The target is the protein component of ribonuclease P from a Clostridiaceae bacterium. Its site spans helical segments rich in arginine and lysine, two phenylalanines, and neighbouring strands.

Target sequence: MTKTVALKKNYEFSRVFRRGKQLRAKTVSLCYYRNSYGINRLGVTTPRKVGGAVVRNRLKRLLRESYREYRDDLEPGWDIVLLAKRGQDMPTYHEIHRDLGILLNRAGLLRQKSQGKS

Starting 92-residue minibinder: MKVKSAEEAFAYMYKFVMENEEDIPEEMIEWYKNSYEEVKNSKSGKSYKEILEKYKDDSLRGFLMLMRLLDVPNPEEIAKELKEILDKEINQ

In silico complex, binder last:
Amino acid sequence: MTKTVALKKNYEFSRVFRRGKQLRAKTVSLCYYRNSYGINRLGVTTPRKVGGAVVRNRLKRLLRESYREYRDDLEPGWDIVLLAKRGQDMPTYHEIHRDLGILLNRAGLLRQKSQGKS
Amino acid sequence: MKVKSAEEAFAYMYKFVMENEEDIPEEMIEWYKNSYEEVKNSKSGKSYKEILEKYKDDSLRGFLMLMRLLDVPNPEEIAKELKEILDKEINQ
Repeated sequence: MTKTVALKKNYEFSRVFRRGKQLRAKTVSLCYYRNSYGINRLGVTTPRKVGGAVVRNRLKRLLRESYREYRDDLEPGWDIVLLAKRGQDMPTYHEIHRDLGILLNRAGLLRQKSQGKS
Repeated sequence: MKVKSAEEAFAYMYKFVMENEEDIPEEMIEWYKNSYEEVKNSKSGKSYKEILEKYKDDSLRGFLMLMRLLDVPNPEEIAKELKEILDKEINQ
């Protein structure tokens, strides 16, 4: 079973923001940057305005759980940072999962299962 | 915008980050603080242009990313103006 590898250091997070590409949806922003490690690494973050520590930790957990559902379908070799967004209401897991899938697909990070090359 | 020097360009970007700190990832706040302090502290030294070159592309791309994240209108135009100021001072 493949385990999620995390970004650990602040400069690794900021490097993805500074050098990567960004796509945005209602509940999630996706930032991604090619690495040289041949594996994917995940960082999750939230702005302080989404709420206090309990709310922010809940959003970070939802992001990690949603990412786990796509983890085995991702192209390798990417540093990925997910930012939770909050409007008037707390986003649901379903909304985050759907938005993340849309963004991963638009970024070209989802590999096509059983699809041959054209 | 009324930015006329490279130091002022970095100050402008750091001010934006601090004014929006509740909307911006902590990791980027720290990065902009550190890059601005290094630029500011190097202004009177012989390595100033090297420090500006070290931070130019990362600061501009990061700022563009943050402006897009916060839905700032015309972020590319703002980044272009900052780039022209930095390029001018690096190239004299």

All structures and effects on binding described here are computed rather than measured. Each design mutates the parent sequence, meaning the best binder found up to that point.

The first design changes R to N at position 61 in helix 3, where arginine lies against target R19 and hydrogen-bonds to the backbone of R18 and R19. The mutation is expected to enhance affinity and is carried forward. N61 only grazes target F17 and R18, so the benefit may come from removing a positive charge beside two arginines.

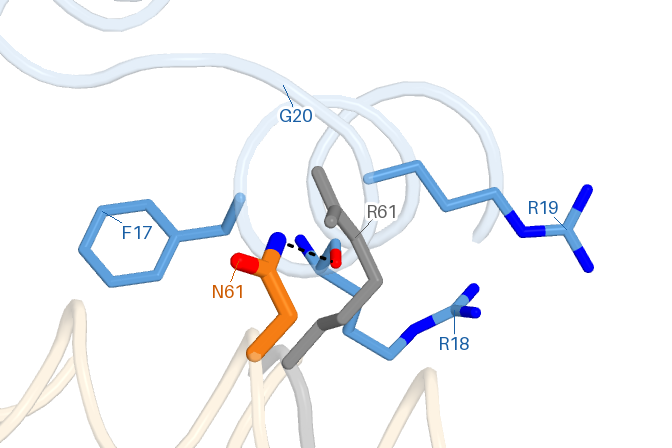
R to N at position 61 near target F17, R18 and R19, with the old side chain gray, the new one orange and target residues blue. Throughout, dashed lines are the polar contacts of just the one model drawn; the text goes by what most predictions agree on, which may be fewer bonds.

In helix 2, W to Q at position 31 replaces a ring that rests on target R18. This design ranks far lower. It has no reliably modelled binding mode, suggesting that a flexible polar side chain cannot replace the aromatic surface.

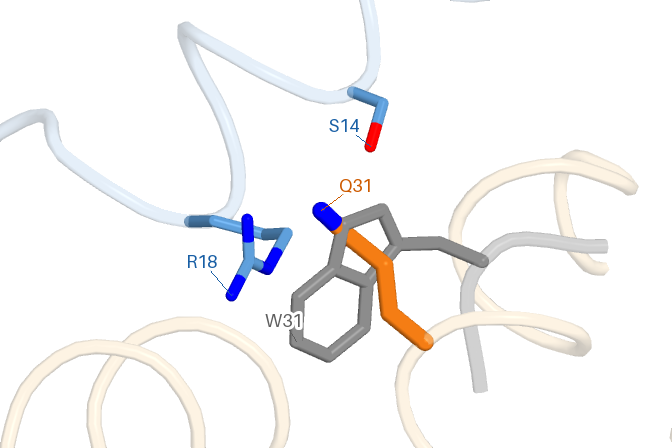
W to Q at position 31, with target S14 and R18.

One design combines P to R at position 25, E to A at position 27 and R to H at position 68. Binder P25 has no persistent contact, E27 touches target N10 and F13, and R68 makes a backbone hydrogen bond with target R24. Predicted affinity is essentially unchanged, and the parent sequence stays. A27 retains only F13, while H68 hydrogen-bonds to and rests on R24. Contacts gained elsewhere, including with target P47 and R48, may offset others lost with K49 and R18.

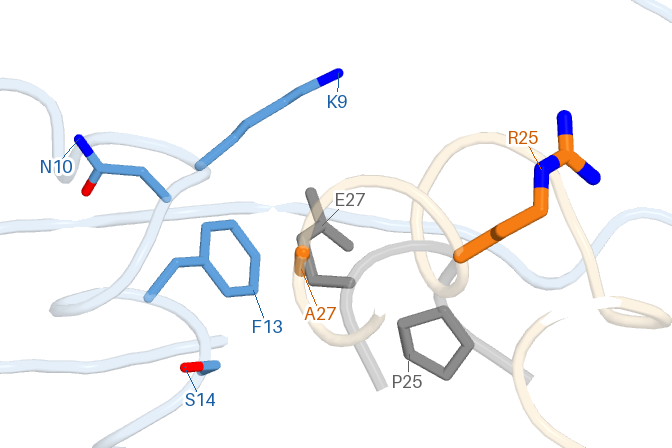
E to A at position 27 and P to R at position 25, with target N10 and F13.

L to W at position 69 enlarges a helix 3 residue that brushes target Q22, R24 and S29. The design is expected to be a weaker binder. Tryptophan packs against all three and L83, while binder D58 loses packing with target R19. The larger ring may shift the helix unfavorably despite its added contacts.

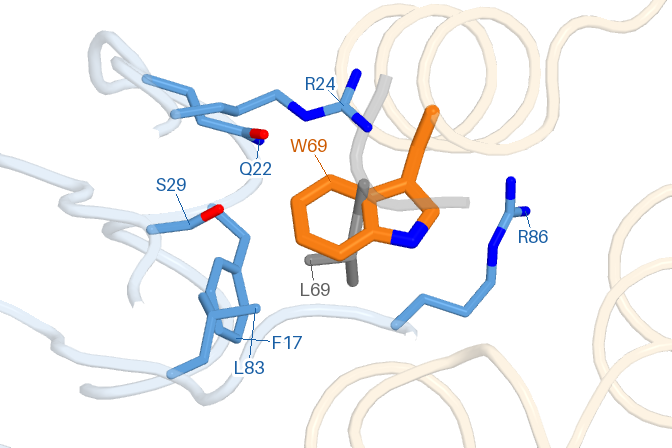
L to W at position 69, with target Q22, R24, S29 and L83.

The next design makes E to L at position 27, E to R at position 30 and L to Q at position 69. Binder E27 lies against target N10 and F13, E30 grazes N10, and L69 skims Q22, R24 and S29. It ranks far lower, and its placement is uncertain. Losing negative charge opposite a basic target could contribute, but the mutations are not separated.

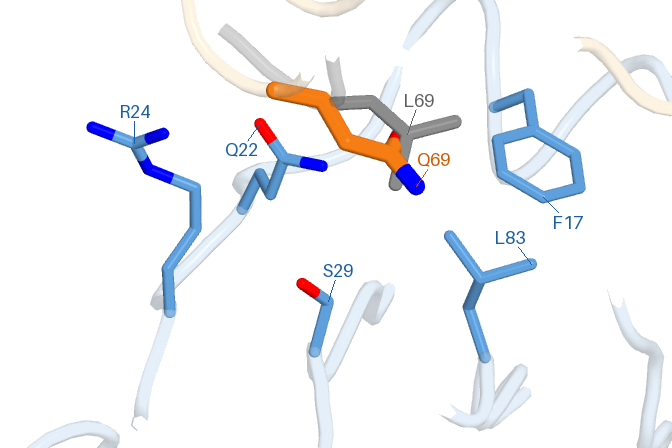
L to Q at position 69, with target Q22, R24 and S29.

In helix 1, E to P at position 22 alters a residue whose backbone hydrogen-bonds to the backbones of target R48 and K49. The design ranks about level and is not adopted. Proline keeps the bond to R48 and packs against that residue, perhaps compensating for the lost bond to K49.

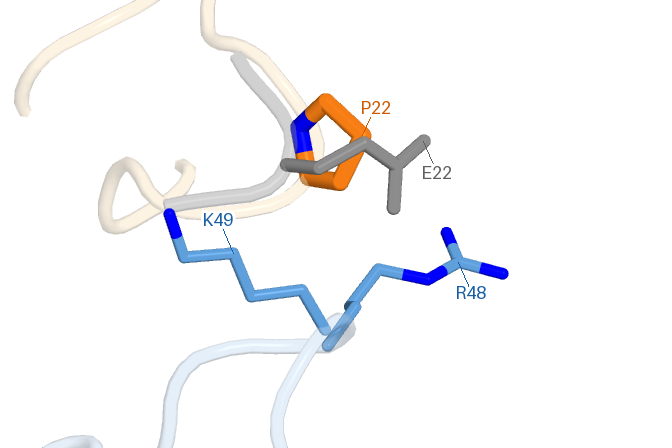
E to P at position 22, with target R48 and K49.

Another design joins E to F at position 30, M to F at position 65 and L to Y at position 66. Binder E30 lightly touches target N10, M65 rests on target F17, K21 and Q22, and L66 has no stable target contact. The combination is expected to reduce affinity greatly. No dependable complex emerges; the added bulk may disturb helix packing, though no single mutation can be blamed.

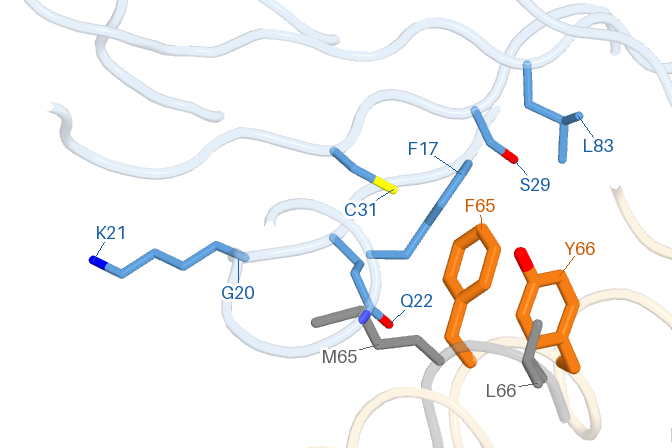
M to F at position 65 and L to Y at position 66, with target F17, Q22 and C31.

R to M at position 68 removes the charge from a residue that makes a backbone hydrogen bond with target R24. Expected affinity stays similar, and the parent sequence is retained. The bond persists, consistent with an interaction that needs no particular side chain.

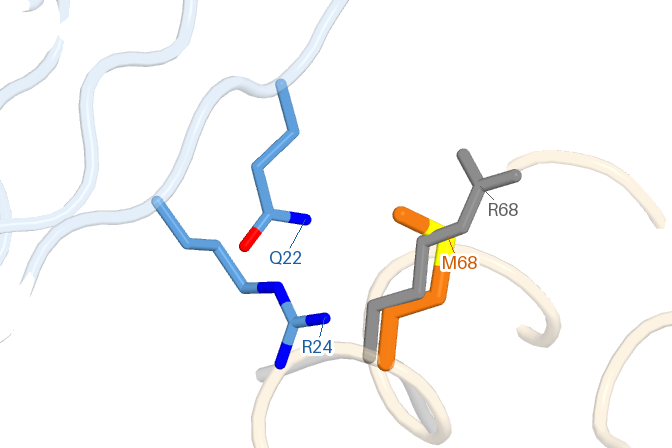
R to M at position 68, with target Q22 and R24.

E to K at position 27 reverses the charge of a residue lying against target N10 and F13. This design ranks lower. Lysine keeps both contacts, so repulsion from the basic target is a likelier cause than lost packing.

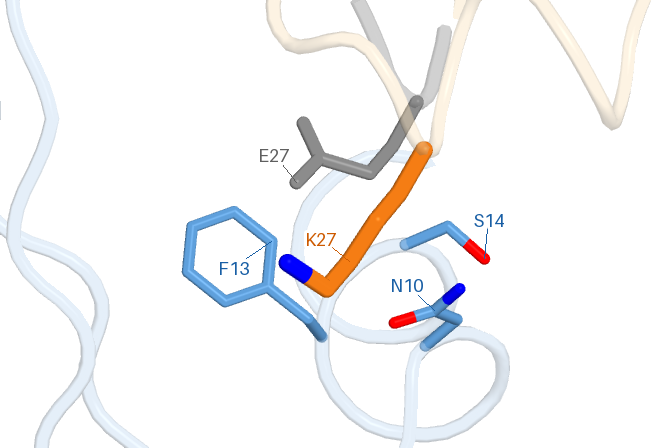
E to K at position 27, with target N10 and F13.

E to K at position 22 reverses a charge where the binder backbone pairs with target R48 and K49. The ranking hardly moves, and the mutation is not kept. The backbone bond to R48 survives, as it does with proline, which may explain this position's tolerance.

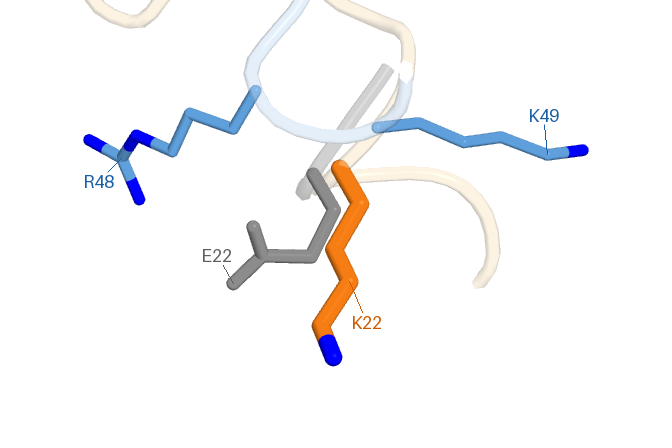
E to K at position 22, with target R48 and K49.

M to F at position 65, now alone, replaces the methionine touching target F17, K21 and Q22. The design is expected to be a much stronger binder and becomes the parent sequence. F65 packs against target F17, Q22 and C31, where its rigid ring probably fills the partly hydrophobic surface better. The earlier triple mutant's decline therefore appears to involve its other mutations.

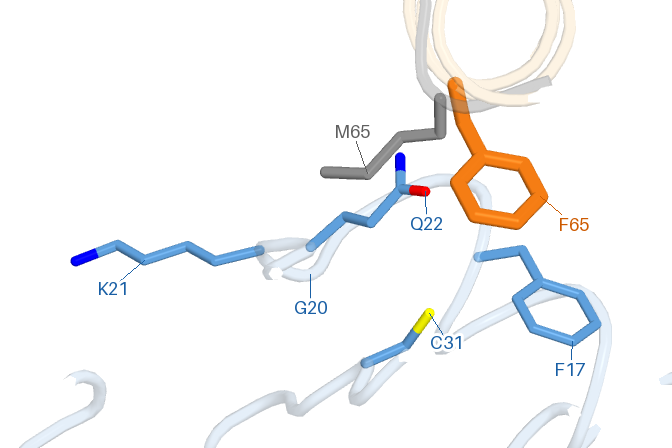
M to F at position 65, with target F17, Q22 and C31.

G to N at position 62 adds a side chain where helix 3 just reaches target F17 and R18. A large reduction in affinity is expected. With no reliable bound arrangement, the cause is uncertain, but the tight approach may leave no room for asparagine.

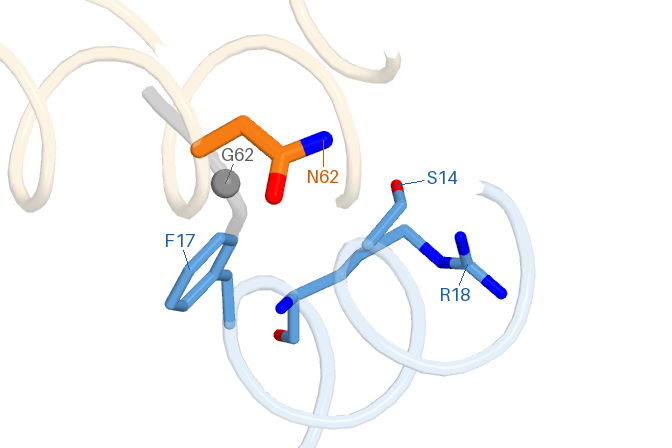
G to N at position 62, with target S14, F17 and R18.

M to W at position 28 enlarges a helix 2 residue nestled against target S14, F17 and R18. The design ranks far lower. W28 keeps S14 and F17 but loses R18. Binder Y32 now reaches F17 and P25 reaches target T45, while both P25 and F65 lose F17, suggesting that the indole crowds out favorable packing.

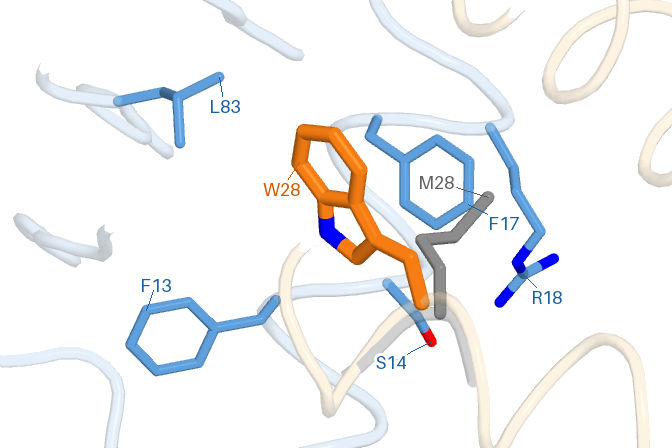
M to W at position 28, with target S14, F17 and R18.

D to E at position 23 lengthens a helix 1 residue that packs against target K49 and forms a salt bridge with it. This is expected to enhance affinity and enters the parent sequence. Glutamate makes the same interactions, so the contacts do not explain the gain.

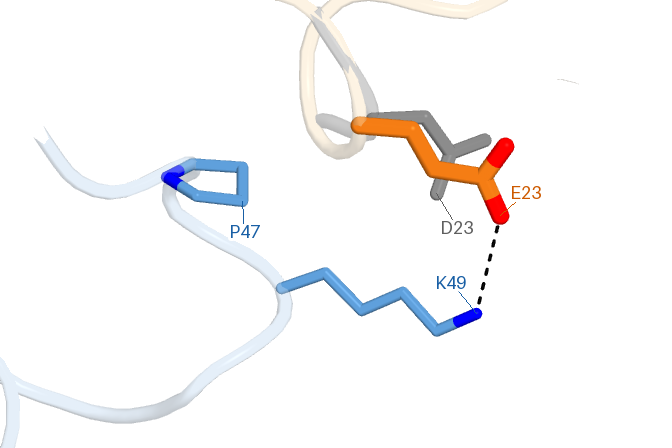
D to E at position 23, with target P47 and K49.

The following design combines E to D at position 23, W to F at position 31 and A to V at position 79. Binder E23 pairs with target K49, W31 rests on target S14 and R18, and A79 in helix 4 has no lasting target contact. It ranks higher and becomes the parent sequence. D23 keeps the salt bridge, F31 retains only R18, and V79 gains no steady contact. Because the first mutation undoes a favorable one, the gain probably arises at position 31, position 79 or both.

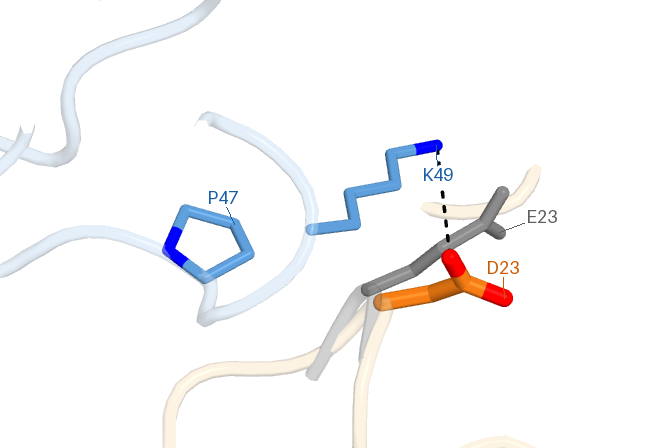
E to D at position 23, with target P47 and K49.

D to P at position 23 replaces the acid paired with target K49. The design is expected to be a far weaker binder, and it cannot be placed with confidence. Proline cannot form the salt bridge and may also distort the adjacent backbone pairing.

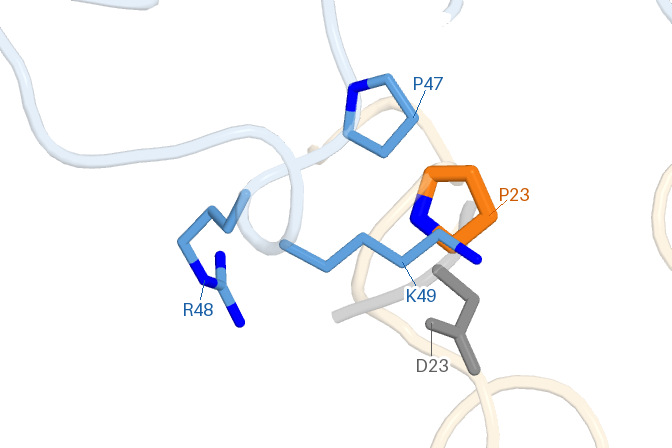
D to P at position 23, overlaid on the parent's pose, with target P47, R48 and K49.

R to E at position 68 reverses the charge at the backbone hydrogen bond with target R24. The design ranks about the same, leaving the parent sequence in place. The bond remains and no salt bridge appears, again suggesting that this side chain matters little.

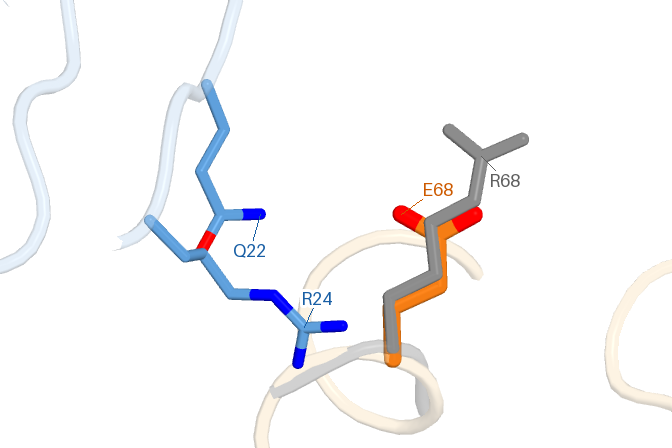
R to E at position 68, with target Q22 and R24.

The best design overall carries W to F at position 31, R to N at position 61, M to F at position 65 and A to V at position 79, with D restored at position 23. It ranks far higher than the start, and its interface is predicted with confidence.

Final sequence: MKVKSAEEAFAYMYKFVMENEEDIPEEMIEFYKNSYEEVKNSKSGKSYKEILEKYKDDSLNGFLFLMRLLDVPNPEEIVKELKEILDKEINQ

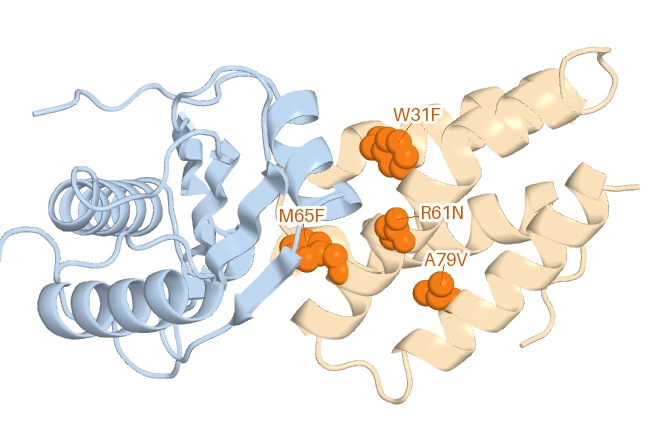
The final complex, with the target pale blue, the binder pale orange and side chains that differ from the start as orange spheres.

The predictions favor a binder that surrounds target F17 with fitted hydrophobic residues: P25, M28 and especially F65. An aromatic residue at binder position 31 covers target R18, and neutral asparagine is preferred to arginine at position 61. Around this center, binder acids meet target bases: D or E at position 23 with K49, E21 and E26 with R48, D58 with R18 and R19, and D71 with R24. Of these pairings, only position 23 is probed by mutation. Binder positions 22 and 68 act mainly through backbone hydrogen bonds and accept varied side chains. The predictions disfavor tryptophan at binder positions 28 and 69, glutamine at 31, asparagine in place of G62, lysine at 27 and proline at 23.